# Fitting a nanobody to the UPF0102 protein AAur_2443

This site on the UPF0102 protein AAur_2443 mixes greasy and charged side chains across a helical surface and a neighboring strand. A binder has to cover the nonpolar patches without leaving polar groups stranded, away from both water and a partner. The structures and binding effects described here are model predictions, and experiments might show something different.

Target sequence: MVVMRAKDLLGRSGEALAADFLENQGMRIVDRNWRCPDGEIDIVAIDGDTLVVAEVKTRKSLDYGHPFEAVDAAKLARLHRLSSSWCRQHQLNAPRRRIDVVSVIDNGVVEPQLEHLRGVC

Starting nanobody: QVQLVETGGGLVQPGGSLRLSCAASGFTFSKHSMGWARQVPGKGLEWVSYIFRSGEILYQDSVKGRFTISRDNAKSTVYLQMNSLKPEDTAVYYCATLQLGSSGDRASFSWGQGTQVTVSS

Residues are numbered sequentially along each chain, without an antibody numbering scheme. Mutations are always in the binder, and each variant is compared with the template, the best design so far. At the outset, the binder's CDR1 and CDR2 loops face helical target residues such as Leu17 and Asp20, while CDR3 runs along the target strand from Leu114 to His116.

## Ala107Trp

What change in predicted affinity results from Ala107Trp?

Prediction: Affinity falls sharply. Ala107 in CDR3 rests against target Phe21 and forms a backbone hydrogen bond with target Leu114. With tryptophan, no reliable binding pose emerges. Backbone pairing holds the chains close, so there is probably little room for a large ring in this arrangement.

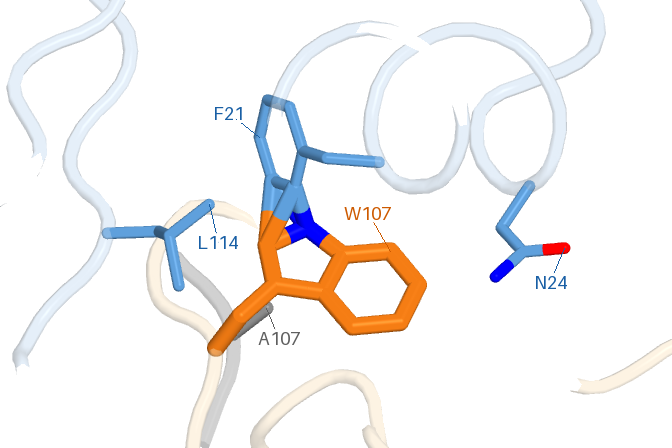
Ala107Trp near target Phe21, Asn24 and Leu114, with the old side chain in gray, the new one in orange and target residues in blue. Here and below, any dashes link polar atoms that lie close in one sampled model; the description keeps to bonds found in a majority of the models.

## Leu98Ala

How would binding shift if the binder took on Leu98Ala?

Prediction: It would likely weaken greatly. Leu98 in CDR3 sits against target Leu114, and the alanine variant has no dependable pose. Trimming the side chain to a methyl group plausibly leaves a gap in the nonpolar packing.

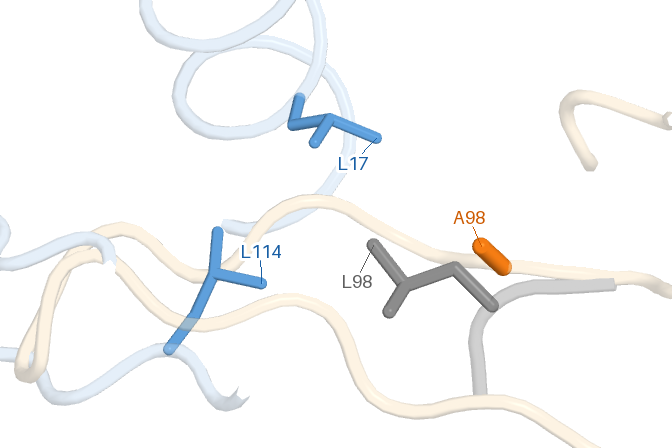
Leu98Ala overlaid on the template's pose, with target Leu17 and Leu114.

## Ser33Thr

Does Ser33Thr strengthen binding to the target?

Prediction: No, binding gets much weaker. Ser33 in CDR1 hydrogen-bonds to target Asp20. Threonine also has a hydroxyl, yet its placement on the target is uncertain. The added methyl may crowd the site or turn the hydroxyl away.

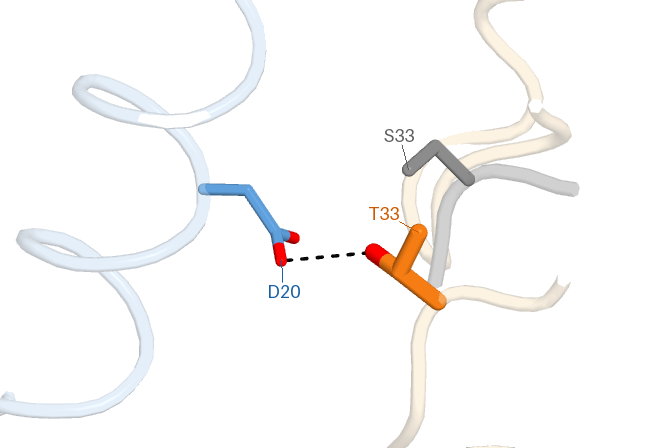
Ser33Thr beside target Asp20.

## Asp105Tyr

Is the Asp105Tyr variant predicted to be the better binder?

Prediction: No, it is worse. Either residue at this CDR3 position pairs its backbone with target His116, but the ring adds no packing. Meanwhile, binder Leu100 loses contact with target Gln25, and binder Arg106 loses its hydrogen bond to target Tyr64. Tyrosine may unsettle the loop without offering anything in return.

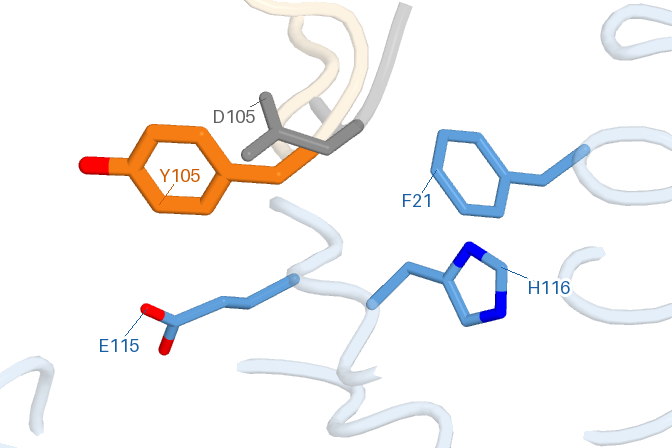
Asp105Tyr with target Phe21, Glu115 and His116.

## Ala107Phe

What happens to predicted affinity with Ala107Phe?

Prediction: It drops steeply. Alanine's contacts with target Phe21 and Leu114 give way to a complex with no trustworthy pose. Phenylalanine is smaller than tryptophan, but apparently still too bulky here.

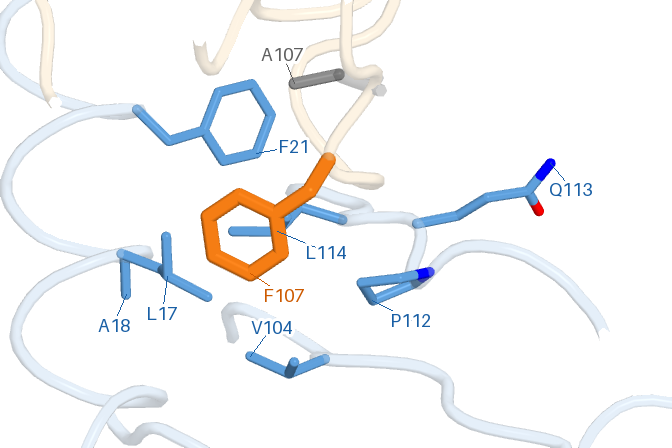
Ala107Phe overlaid on the template's pose, with target residues including Leu17, Phe21, Pro112 and Leu114.

## Tyr59Trp + Gly104Gln + Asp105Leu

How would binding respond to Tyr59Trp + Gly104Gln + Asp105Leu?

Prediction: It would probably strengthen, and this variant becomes the template. In CDR2, Tyr59 has no steady contact, and Trp59 only grazes target Leu9 and Arg12. In CDR3, Gly104 brushes target Phe21 and Gln25, whereas Gln104 makes a backbone hydrogen bond to Gln25. Leu105 retains the backbone pairing with target His116 and adds packing against His116 and Arg118.

These gains seem to outweigh the lost hydrogen bonds from binder Arg106 to target Tyr64 and from binder Trp111 to target Glu111. Because the mutations arrive together, none can take the credit alone.

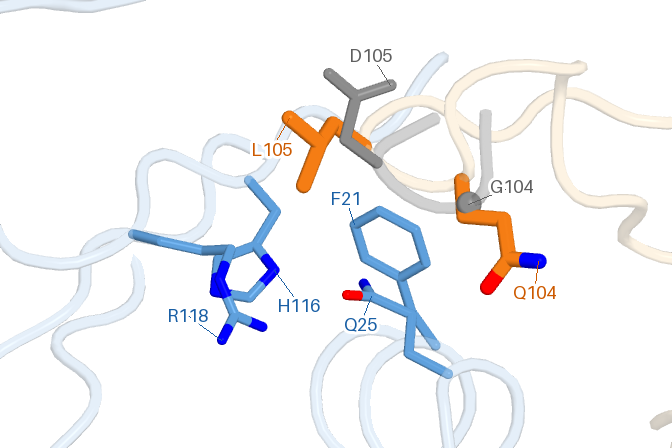
Gly104Gln and Asp105Leu with target Phe21, Gln25, His116 and Arg118.

## Tyr50Phe

Does Tyr50Phe tighten binding?

Prediction: No, binding weakens considerably. Tyr50 in CDR2 lies against target Leu17, and removing its hydroxyl leaves no convincing pose. That contact does not explain the result, since phenylalanine keeps the ring.

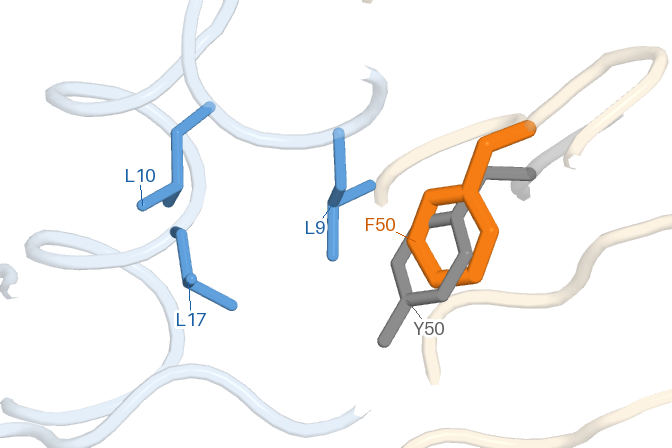
Tyr50Phe with target Leu9, Leu10 and Leu17.

## Leu98Pro

Is Leu98Pro expected to give the better binder?

Prediction: No, a far worse one. Leucine's contact with target Leu114 is replaced by an uncertain pose. Like alanine, proline lacks leucine's reach, and its constrained backbone may also distort CDR3.

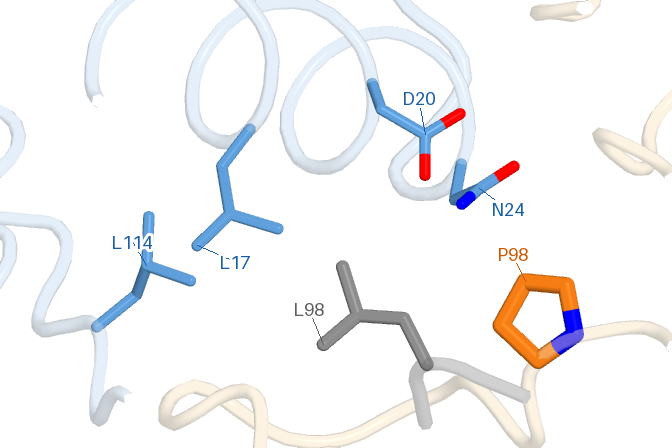
Leu98Pro with target Leu17, Asp20, Asn24 and Leu114.

## Arg106Asn

How does predicted affinity change with Arg106Asn?

Prediction: It falls a long way. Arg106 in CDR3 lies along target Glu115 and forms a salt bridge with it. The asparagine variant has no reliable pose, plausibly because a short, neutral side chain supplies neither the packing nor the charge.

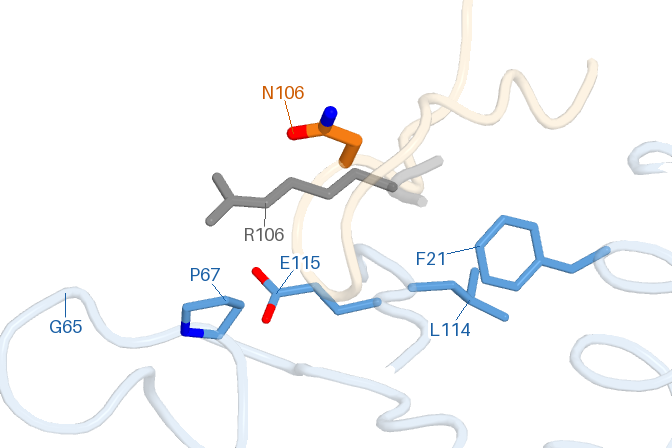
Arg106Asn overlaid on the template's pose, with target residues including Phe21, Leu114 and Glu115.

## Leu58Trp

How would binding shift with Leu58Trp?

Prediction: It would probably strengthen, so Trp58 joins the template. Leu58 in CDR2 touches target Leu9 and Ser13. Tryptophan instead packs against Asp8 and Leu9 and hydrogen-bonds to the Asp8 backbone. Its broad ring and NH donor seem to suit this edge of the site.

Elsewhere, binder Arg53 gains packing and a backbone hydrogen bond with target Asp20, and binder Trp111 regains its bond to target Glu111. The benefit may therefore be partly indirect.

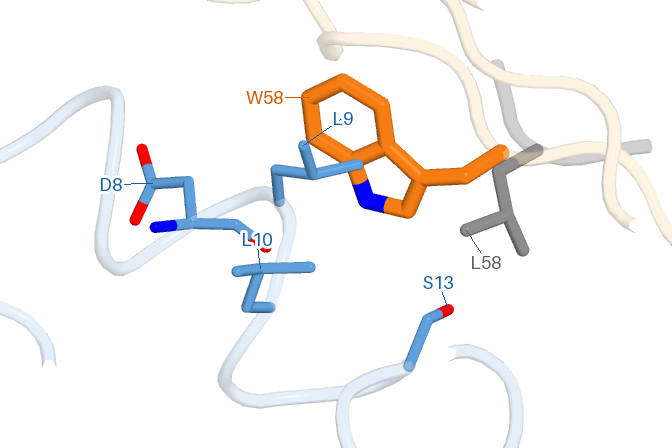
Leu58Trp with target Asp8, Leu9, Leu10 and Ser13.

## Lys31Arg

Does Lys31Arg strengthen binding?

Prediction: No, binding stays about the same, and the template keeps lysine. Lys31 in CDR1 just skims target Asn24, while arginine skims Glu23 and Asn24. Exchanging positive side chains probably matters little when neither engages firmly.

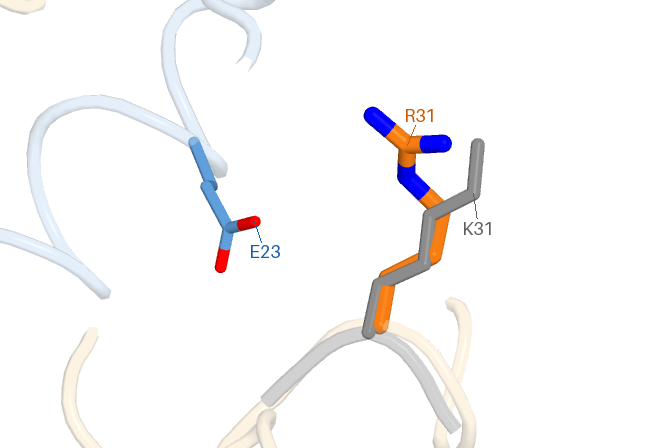
Lys31Arg near target Glu23.

## Arg53Leu

Is the Arg53Leu variant predicted to bind better?

Prediction: Yes, and it becomes the template. Leucine at this CDR2 position gives up arginine's salt bridge with target Glu23 and hydrogen bond to target Asn24. It preserves the packing against Asp20 and Glu23, along with the backbone hydrogen bond to Asp20. Binder Lys31 gains a backbone hydrogen bond to target Asn24, while binder Leu98 loses contact with target Leu114.

An exposed salt bridge competes with water, so a compact side chain that fits well may be worth more here than a matching charge.

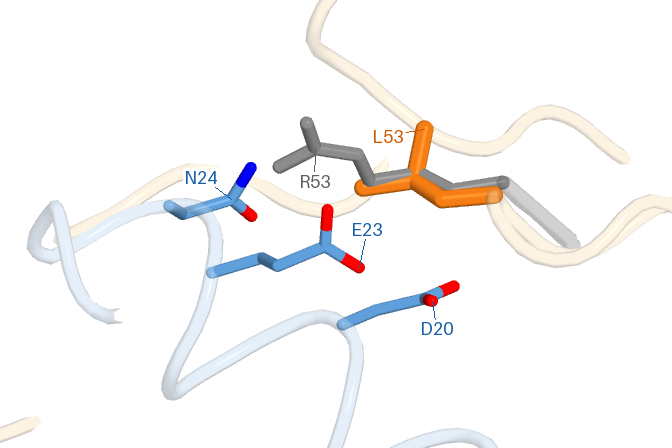
Arg53Leu with target Asp20, Glu23 and Asn24.

## Leu98Val + Leu105Tyr + Arg106Tyr

What change in predicted affinity follows Leu98Val + Leu105Tyr + Arg106Tyr?

Prediction: Affinity plunges, and no credible pose remains. In the template, Leu98 now nestles against target Leu17 and Phe21, Leu105 against target His116 and Arg118, and Arg106 against target Glu115. Shortening the first, enlarging the second and neutralizing the third could each hurt, but their effects cannot be separated.

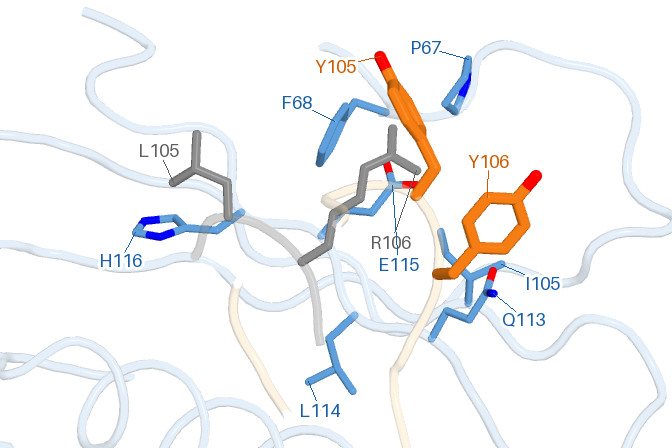
Leu105Tyr and Arg106Tyr overlaid on the template's pose, with target residues including Leu114, Glu115 and His116.

## Ser33Asn + Leu105His + Phe109Ser

How would binding fare with Ser33Asn + Leu105His + Phe109Ser?

Prediction: It would likely be much weaker, with no well-defined pose. The variant alters the hydrogen-bond partner of target Asp20, puts a polar ring beside target His116 and Arg118, and removes the CDR3 phenylalanine that covers target Leu17, Glu111 and Pro112. Any of these could contribute.

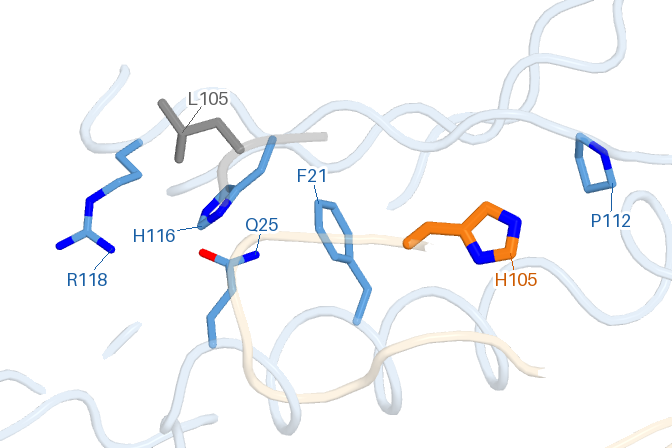
Leu105His overlaid on the template's pose, with target residues including Phe21, His116 and Arg118.

## Leu53Tyr

Does Leu53Tyr improve binding?

Prediction: No, binding gets far weaker. Tyrosine keeps the backbone hydrogen bond to target Asp20 and the contact with Glu23, but no longer packs against Asp20. Binder Lys31 loses its bond to target Asn24, although binder Gln104 recovers one to target Gln25. A rigid ring may fit less well than leucine or arginine, though these modest changes do not fully explain so large a drop.

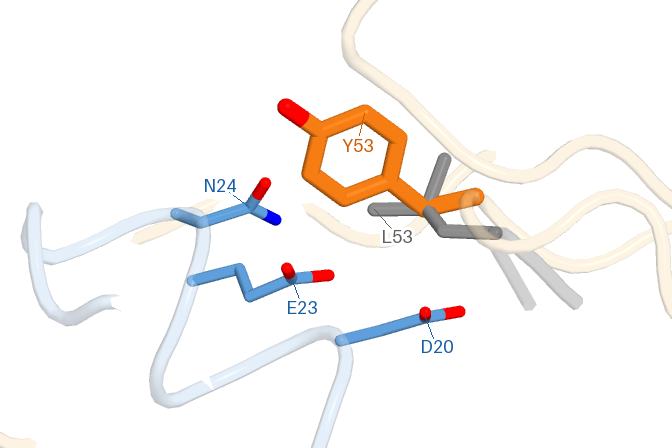
Leu53Tyr with target Asp20, Glu23 and Asn24.

## Leu105Asp + Ala107Trp + Phe109Leu

Is Leu105Asp + Ala107Trp + Phe109Leu predicted to make the better binder?

Prediction: No, it is much worse, and the pose shifts. Trp107 finds room against target Leu17, Phe21, Pro112 and Leu114, but the backbone bond to Leu114 disappears. Asp105 loses the pairing with target His116 and only brushes Gln113 and Leu114. Leu109 touches target Val110 and Glu111, leaving Leu17 and Pro112.

Binder Leu98, Leu100 and Arg106 also shed packing, which gains at binder Trp47 and Trp58 do not offset. Accommodating the large ring may cost the strand pairing, although no single mutation can be blamed.

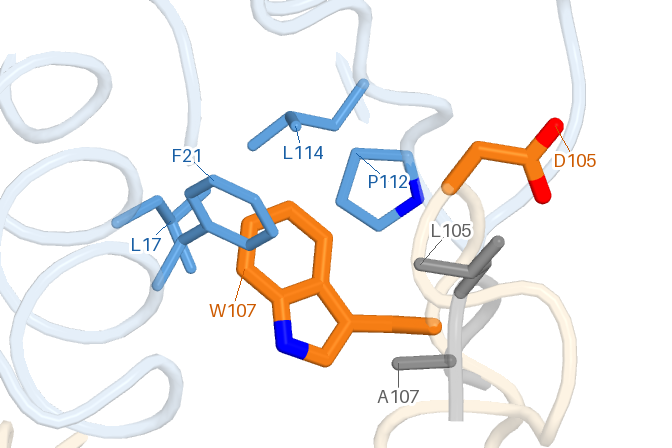
Ala107Trp and Leu105Asp, with the template overlaid on the new pose beside target Leu17, Phe21, Pro112 and Leu114.

## The resulting design

The best design carries Arg53Leu + Leu58Trp + Tyr59Trp + Gly104Gln + Asp105Leu. It is predicted to bind far better than the starting nanobody, and its interface is modelled with confidence.

Final sequence: QVQLVETGGGLVQPGGSLRLSCAASGFTFSKHSMGWARQVPGKGLEWVSYIFLSGEIWWQDSVKGRFTISRDNAKSTVYLQMNSLKPEDTAVYYCATLQLGSSQLRASFSWGQGTQVTVSS

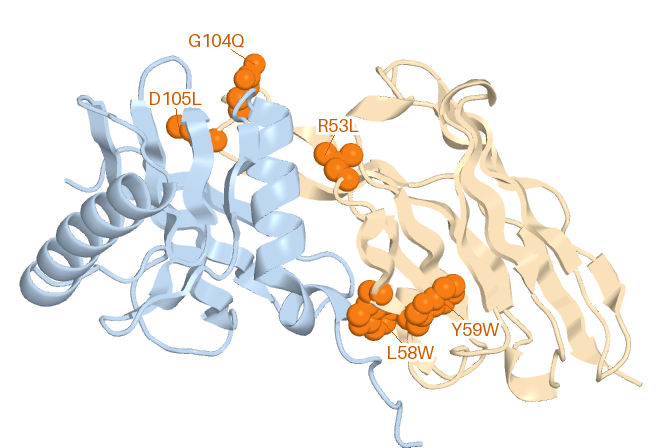
The final complex, with the target in pale blue, the binder in pale orange and side chains that differ from the start as orange spheres.

## What this target wants

Along the target strand, the predictions favor backbone pairing from binder positions 105 and 107 to target His116 and Leu114. Position 107 suits a small alanine, and 106 a long, positive arginine facing target Glu115. Leucine at 105 adds packing, though its benefit appears only in combination.

On the helical surface, they favor nonpolar cover for target Leu17 and Phe21, supplied by binder Tyr50, Phe52, Leu98, Leu100 and Phe109. Target Asp20 is best served by the small hydroxyl of binder Ser33, with Leu53 packed alongside, and target Leu9 by the broad ring of binder Trp58. Framework residues Leu45, Trp47 and Trp111 extend the interface to target Val110, while binder Glu56 forms a salt bridge with target Arg32.

The predictions argue against aromatic rings at binder position 107, tyrosine at 53 or 105, shorter side chains at 98 and a neutral replacement at 106. Even Ser33Thr and Tyr50Phe are predicted to be costly, so chemical similarity alone does not make a mutation safe at this site.